# Mutating a helical minibinder against an ester cyclase

The starting design is a 66-residue minibinder that lays two helices across the β-strands of its target, an ester cyclase from Actinomycetes.

Target sequence: MADEIKRRVLDVGLDGVIVNLPTRGYTTGLVTRVGEVLGPLAAVGEEESMGGLPQDYRSLYLAYLKCCNEHDFDGMAAFYTPTIKVNDAAMDPAAVAAQFAPIVSAFPDWHWDMRHLVVDDEYISVHFTVTGTHRGVFQGVEPTGRRVSISEFTLYRVEEGKFAEVWDLAEMGAVLQQISRD

Starting binder sequence: SMKNKLKTRLKILKRMAKSGSPDAKLNYRLTKAFMKKKYRLYLEAELGADNKAAIQAQEDDVFPGD

Predicted complex (target, then binder):
Amino acid sequence: MADEIKRRVLDVGLDGVIVNLPTRGYTTGLVTRVGEVLGPLAAVGEEESMGGLPQDYRSLYLAYLKCCNEHDFDGMAAFYTPTIKVNDAAMDPAAVAAQFAPIVSAFPDWHWDMRHLVVDDEYISVHFTVTGTHRGVFQGVEPTGRRVSISEFTLYRVEEGKFAEVWDLAEMGAVLQQISRD
Amino acid sequence: SMKNKLKTRLKILKRMAKSGSPDAKLNYRLTKAFMKKKYRLYLEAELGADNKAAIQAQEDDVFPGD
């Protein structure tokens, strides 16, 4: 019991947002690719991802992140394998995407700004700054109008053009702290 | 086990950093730092925050030699 709860807390602490917010990794940040094309800031990801893999995976990720930042659940789910694992837990693709809804409800402008995109072999590693404005109830806290900014780090394993595993680390505790500040 | 899962993720990220650009190395360092911080919080809950020697030993097992 205690071990399971503590393992649950660590999984929630390292990836707990994923259980509640699988989409926490997703808002169109290839946009950033857009950044790569139109006005970049993810200094790296755009161009310096030297992973041995071709730009196909970069393009794949760009398309996925566009769906995320559009808050397009159905679009996002199409990028997952049927047996996707999220933080070591097997989940249905639709369920992974659906965890997105509570955060977007509370922060309708929730946005992933991709800072670094790294592609190497079958792996994609991403670092985001994620922002939103608190406009709905979040974990019992009434809307405050405060803007939040957190970091998120995600590692993906790709199989045949789809995401088969995702390990996600988002500073969701910081969200609650930022909206609850005195 | 939790340790093995963290070590596996770190190994992958480290490999990506060795073959990658300076930004891949930065991404590895930032991600590792965040993982380490979260793992320490877990260990404090598990072992009691006053048990600093045991916490440090467990942390070093996953994140040796920074």

On the binder's first helix, Ile12, Leu13 and Met16 cover a target patch that includes Val118, Tyr123, Leu155 and Trp167, while Arg9 and Arg15 pair with acidic loop residues. The second helix runs from the target's His116 past Phe153 to Leu169.

Each design is made from the best one so far, called the parent. All structures and outcomes here are model predictions, and none has been tested by experiment.

## 1. Arginine 9 to methionine

In the first helix, Arg9 forms a salt bridge with the target's Asp88 and rests against Trp167. With methionine in its place, predicted binding is stronger, and this design becomes the parent.

Met9 contacts the target's Leu155, Trp167 and Leu169. The binder also shifts, and its Lys5 gains hydrogen bonds to the target's Asn87 and the Asp168 backbone. A flexible nonpolar chain probably suits this hydrophobic patch well enough to outweigh the lost salt bridge.

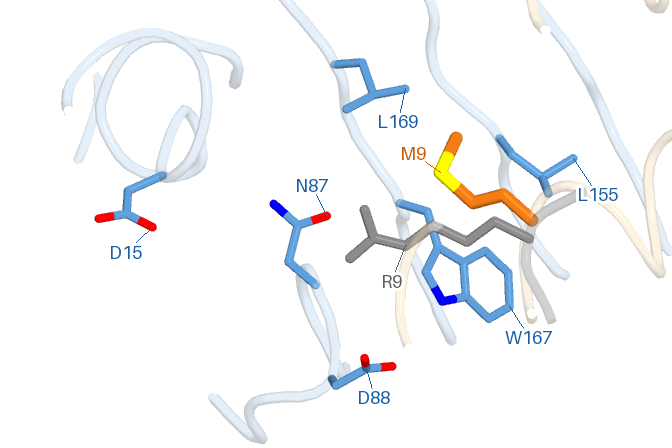
Arginine 9 (gray) to methionine (orange), with target residues in blue, including Asp88, Leu155, Trp167 and Leu169. Each close-up shows one of several predicted models, with close polar atoms joined by dashes; only those that persist from model to model count as bonds in the text.

## 2. Leucine 13 to arginine

One helical turn along, Leu13 lies against the target's Leu155. Computed binding goes down sharply with arginine, so leucine stays.

No reliable pose emerges. A likely cause is the cost of placing a long, charged side chain against a nonpolar surface.

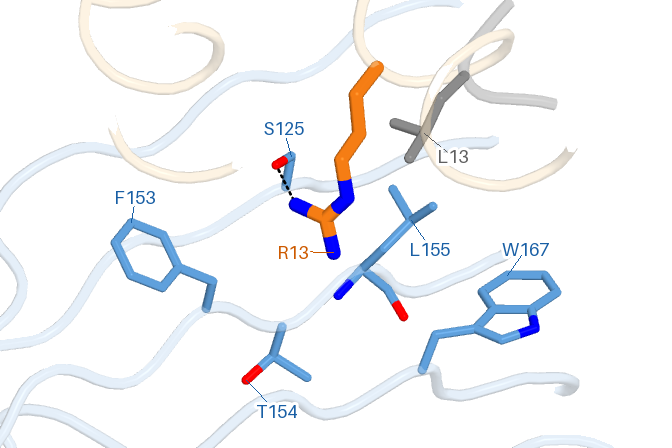
Leucine 13 to arginine, with the target's Phe153, Leu155 and Trp167.

## 3. Alanine 24 to leucine

Ala24, early in the second helix, touches the target's Val118. The leucine design is a far poorer predicted binder and is dropped.

Its placement on the target is uncertain. Both side chains are nonpolar, so size is the probable difficulty: a space that fits a methyl group may not admit leucine.

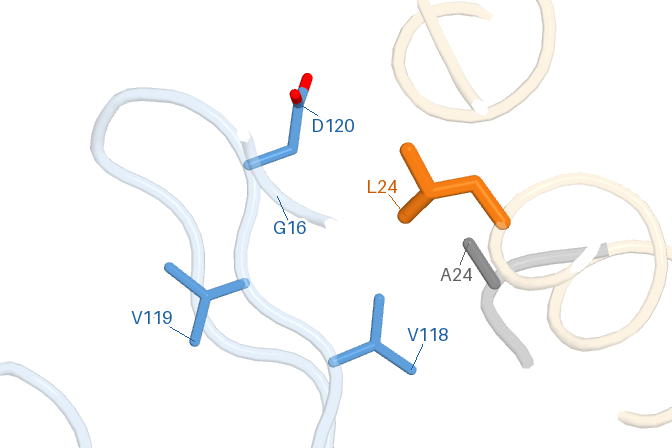
Alanine 24 to leucine, with the target's Val118, Val119 and Asp120.

## 4. Methionine 9 to phenylalanine and alanine 45 to methionine

Met9 sits on the target's Leu155, Trp167 and Leu169, while Ala45, far along the second helix, only grazes the target's Leu10. Together the mutations are predicted to impair binding severely, and neither is kept.

The complex cannot be modelled with confidence. A rigid ring may fit badly where methionine can bend, but the mutation at position 45 could also be responsible.

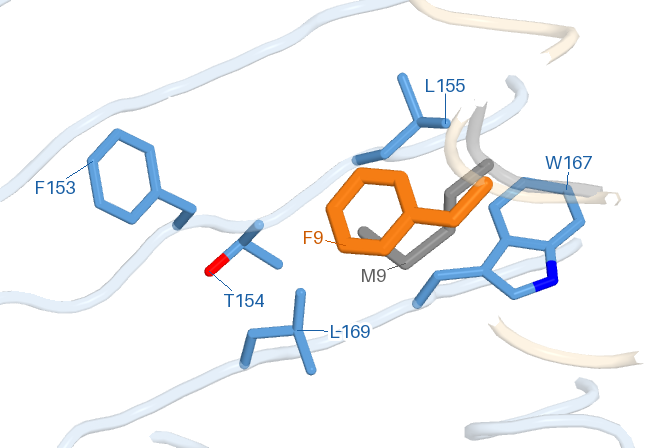
Methionine 9 to phenylalanine, overlaid on the parent's pose, with the target's Leu155, Trp167 and Leu169.

## 5. Lysine 38 to arginine

Lys38, in the second helix, touches the target's Gly13 and hydrogen-bonds to the backbone of Ala170. Predicted binding is much weaker with arginine, and the parent stands.

Arg38 keeps the Gly13 contact but lacks the hydrogen bond. Since the charge is unchanged, the bulkier end group may be at fault, although so small a change in contacts hardly explains so large a loss.

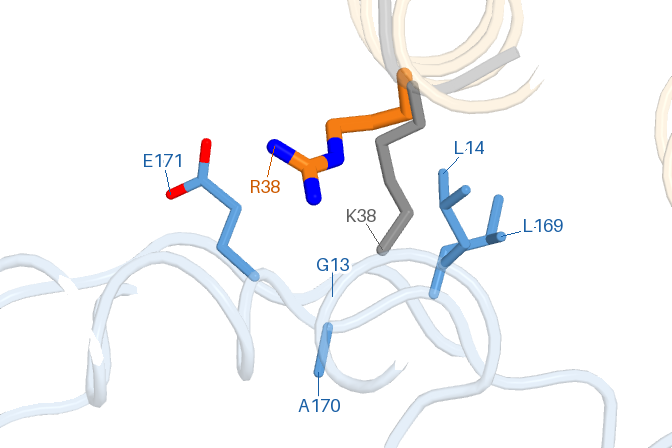
Lysine 38 to arginine, with the target's Gly13, Ala170 and Glu171.

## 6. Isoleucine 12 to leucine

Ile12 projects from the first helix into the target's Tyr123, Leu155 and Trp167. On mutation to leucine, computed binding goes down steeply, so isoleucine is retained.

No dependable pose is found. The two residues are isomers, which suggests that this site is sensitive to where the side chain branches.

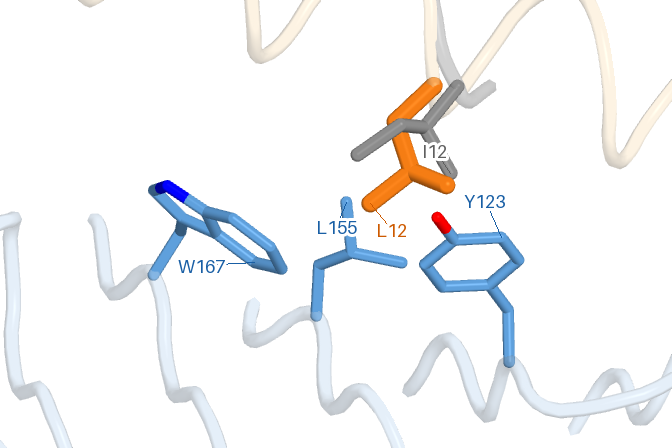
Isoleucine 12 to leucine, overlaid on the parent's pose, with the target's Tyr123, Leu155 and Trp167.

## 7. Asparagine 27 to methionine and lysine 32 to leucine

In the second helix, Asn27 touches the target's Val118 and hydrogen-bonds to Ser125, whereas Lys32 has no lasting contact with the target. The double mutant is a better predicted binder, and both mutations pass into the new parent.

Met27 spreads across the target's His116, Val118, Ser125, Val126, His127 and Phe153. This broader packing plausibly repays the lost hydrogen bond. Leu32 makes no steady contact, but it might affect the helix itself, so the gain cannot be assigned to either mutation alone.

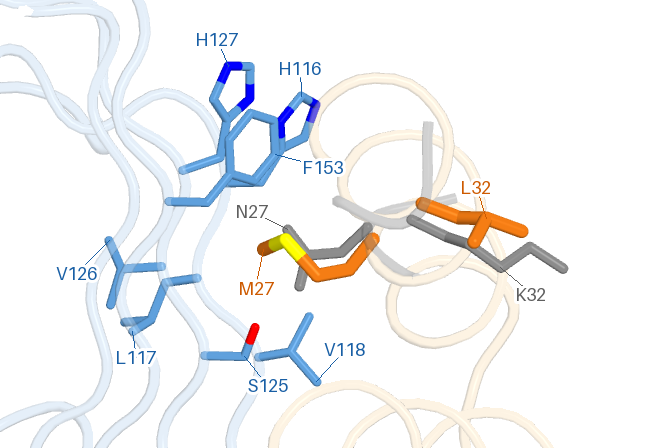
Asparagine 27 to methionine and lysine 32 to leucine, with the target's His116, Val118, Ser125, His127 and Phe153.

## 8. Arginine 15 to lysine and leucine 41 to isoleucine

In this parent, Arg15 of the first helix only brushes the target's Tyr123, and Leu41 of the second lightly touches the target's Lys6. The pair makes predicted binding far weaker and is discarded.

Lys15 forms a salt bridge with the target's Asp121, and Ile41 meets the target's Leu14. These apparently favorable contacts do not account for the loss. Isoleucine's lower helix propensity might contribute, but the two effects are not separated.

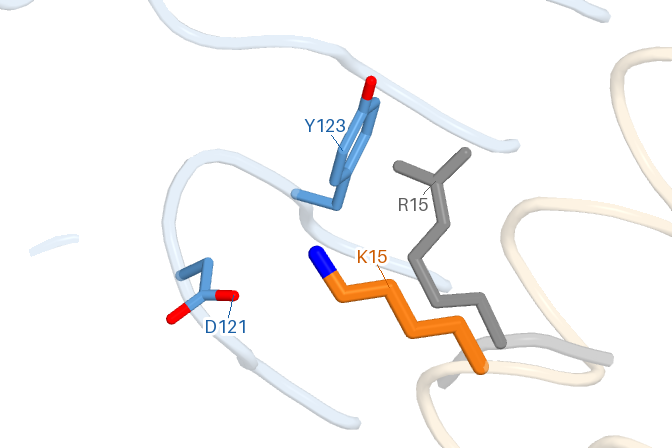
Arginine 15 to lysine, with the target's Asp121 and Tyr123.

## 9. Glutamate 46 to glutamine

Glu46, in the second helix, has no stable partner on the target. Computed binding is essentially unchanged with glutamine, and the parent is kept.

Gln46 finds no partner either, so the charge here seems to matter little.

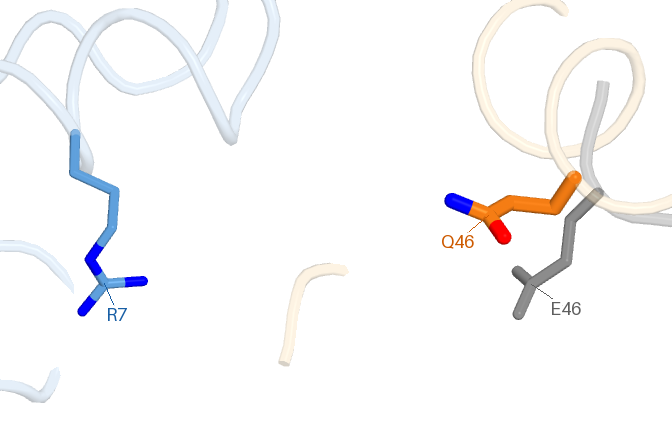
Glutamate 46 to glutamine, with the target's Arg7.

## 10. Tyrosine 42 to proline

Tyr42 also lies in the second helix without a persistent target contact. Proline is predicted to impair binding greatly and is not adopted.

The binder can no longer be placed reliably. Proline lacks the backbone amide hydrogen that a helix uses for hydrogen bonding, so it probably distorts the scaffold that positions the contact residues.

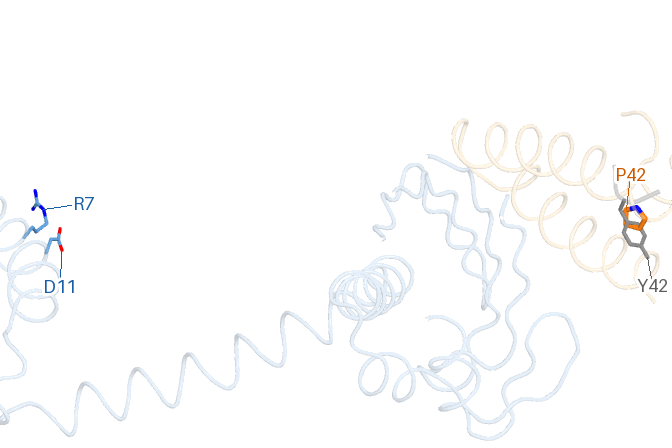
Tyrosine 42 to proline, with the target's Arg7 and Asp11.

## 11. Lysine 5 to arginine

Near the start of the first helix, Lys5 lies against the target's Asn87 and Trp167 and hydrogen-bonds to the Asp168 backbone. Predicted binding stays about level with arginine, so lysine remains.

Arg5 preserves these interactions, adding a hydrogen bond to Asn87 and a contact with Leu169. Either long, basic side chain appears adequate, and extra contacts need not bring a net gain.

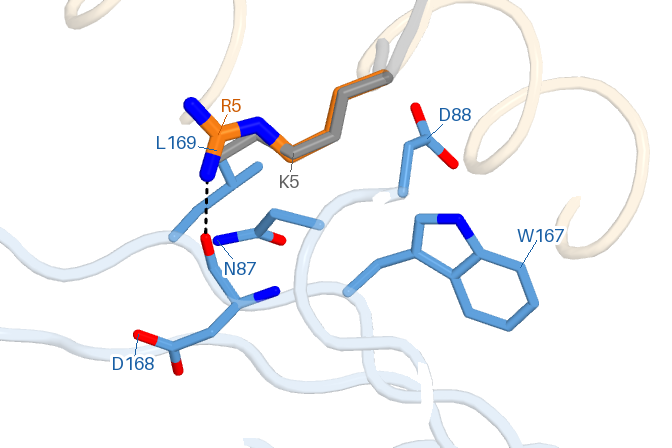
Lysine 5 to arginine, with the target's Asn87, Trp167, Asp168 and Leu169.

## 12. Lysine 38 to glutamate

Lys38 now rests on the target's Leu169 and still hydrogen-bonds to the Ala170 backbone. When its charge is reversed, computed binding goes up, and the glutamate design becomes the parent.

Glu38 loses both contacts and sits near the target's Glu171, where like charges should repel. The binder's Lys5 gains a contact with Leu169, but the contacts offer no clear explanation. One possibility is that glutamate steadies a lysine-rich stretch of the binder's helix. The result also suggests that the missing hydrogen bond alone was not the trouble with arginine in design 5.

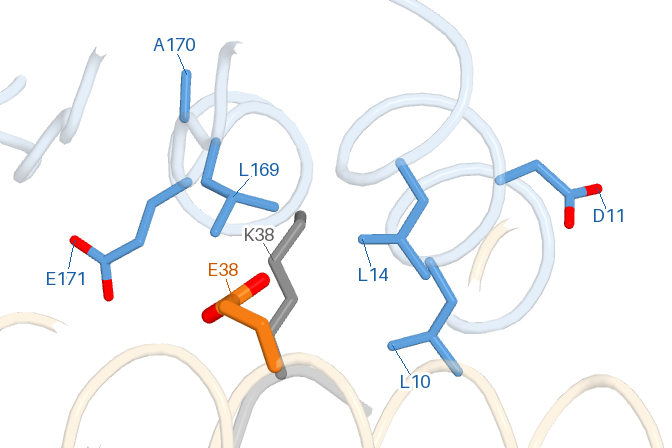
Lysine 38 to glutamate, with the target's Leu169, Ala170 and Glu171.

## 13. Isoleucine 12 to serine

Ile12 still nestles among the target's Tyr123, Leu155 and Trp167. Serine gives a much poorer predicted binder, leaving the parent in place.

The pose becomes uncertain. A small polar residue presumably leaves the hydrophobic site unfilled. Taken with the leucine result, this points to a need for both nonpolar bulk and a particular shape.

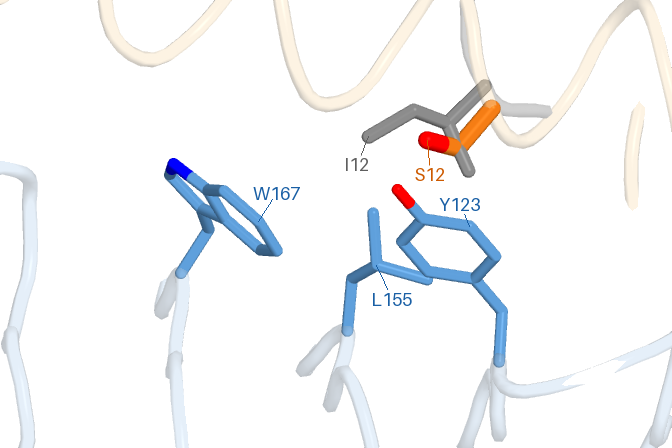
Isoleucine 12 to serine, with the target's Tyr123, Leu155 and Trp167.

## 14. Leucine 6 to tyrosine

Leu6, in the first helix, leans on the target's Leu169. Tyrosine makes little difference to predicted binding and is not carried forward.

Tyr6 touches the same residue. The position is probably open enough to accept a ring without gaining anything from it.

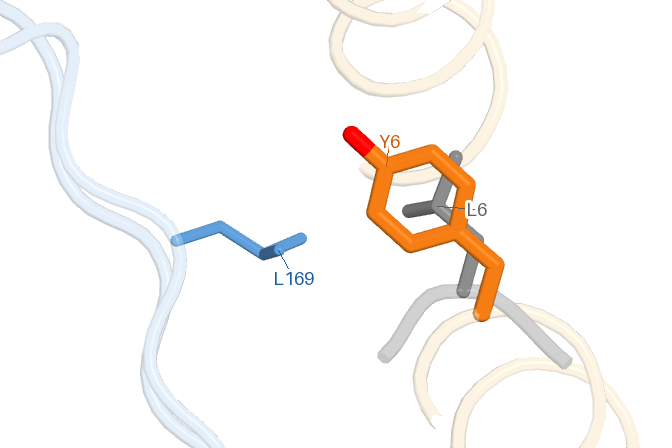
Leucine 6 to tyrosine, with the target's Leu169.

## 15. Arginine 15 to histidine and aspartate 23 to phenylalanine

In the current parent, Arg15 forms salt bridges with the target's Asp121 and Glu122 and lies against Tyr123. Asp23, early in the second helix, just reaches the target's Val118. Predicted binding is weaker with the two mutations, and both are set aside.

His15 hydrogen-bonds to Asp121, Phe23 contacts the target's His116 and Val118, and the binder shifts. The lost salt bridges may outweigh the added packing, though either mutation could be the cause.

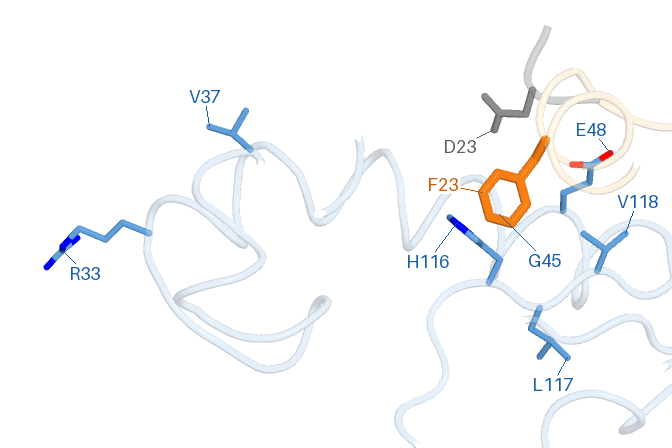
Aspartate 23 to phenylalanine, with the target's His116, Leu117 and Val118.

## 16. Methionine 9 to arginine and tyrosine 42 to arginine

Met9 covers the target's Leu155, Trp167 and Leu169, while Tyr42 has no regular contact. Computed binding goes down markedly with the two arginines, and the parent is retained.

Arg9 touches Trp167 and hydrogen-bonds to the target's Phe153 backbone, without regaining its original salt bridge. Arg42 reaches the target's Leu10 and Leu14 and pairs with Asp11. Meanwhile, the binder's Lys5 loses its hold on Trp167, Asp168 and Leu169. Returning a charge to the hydrophobic patch is a likely cost, consistent with design 1, but Arg42 may share the blame.

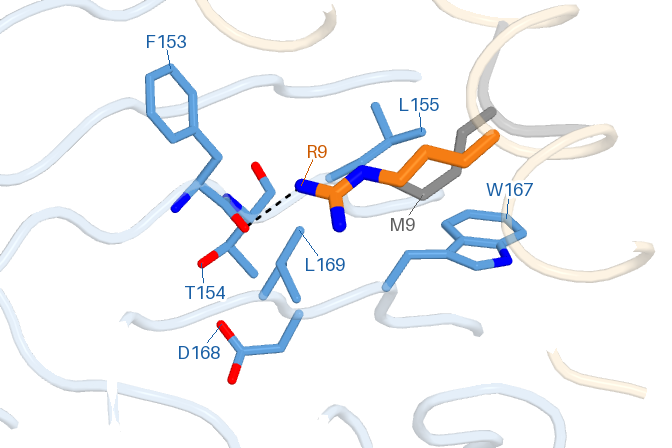
Methionine 9 to arginine, with the target's Phe153, Leu155, Trp167 and Leu169.

## The final design and what the target favors

The best design overall is design 12: SMKNKLKTMLKILKRMAKSGSPDAKLMYRLTLAFMKKEYRLYLEAELGADNKAAIQAQEDDVFPGD

It carries arginine 9 to methionine, asparagine 27 to methionine, lysine 32 to leucine and lysine 38 to glutamate. Its predicted binding is far stronger than that of the starting design, and its interface is modelled with confidence.

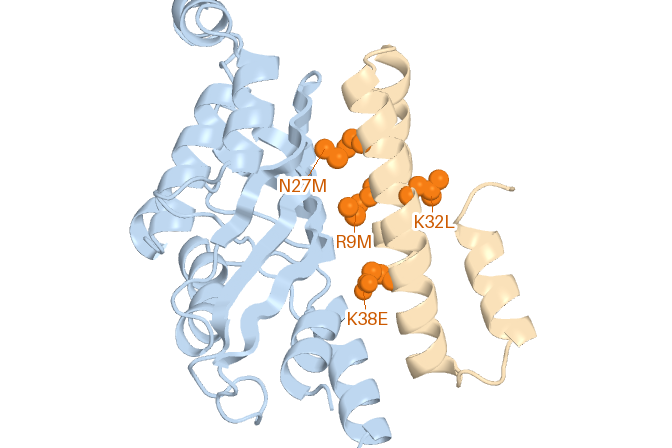
The final complex, with the target in pale blue, the binder in pale orange and the side chains that differ from the start as orange spheres.

The predictions favor a closely fitted nonpolar face against the target's strands. On the first helix, this means flexible methionine at position 9 and β-branched isoleucine at 12 over the target's Leu155 and Trp167, with leucine retained at 13. On the second, it means a small residue at 24 and probably methionine at 27, which is tested only together with Leu32. The binder's Met16, Leu30, Thr31, Phe34 and Met35 extend this face across the target's Val118, Phe153 and Leu169, although no alternatives to them are tried.

Around the rim, the predictions favor lysine or arginine at position 5, near the target's Asn87 and Asp168, and tentatively arginine at 15, facing Asp121 and Glu122. Glutamate is preferred at 38 for reasons that remain unclear, while positions 6 and 46 tolerate the mutations tried. The changes to avoid are charged or small polar residues in the hydrophobic patch, altered branching at 12, added bulk at 24, arginine at 38 and proline within the second helix.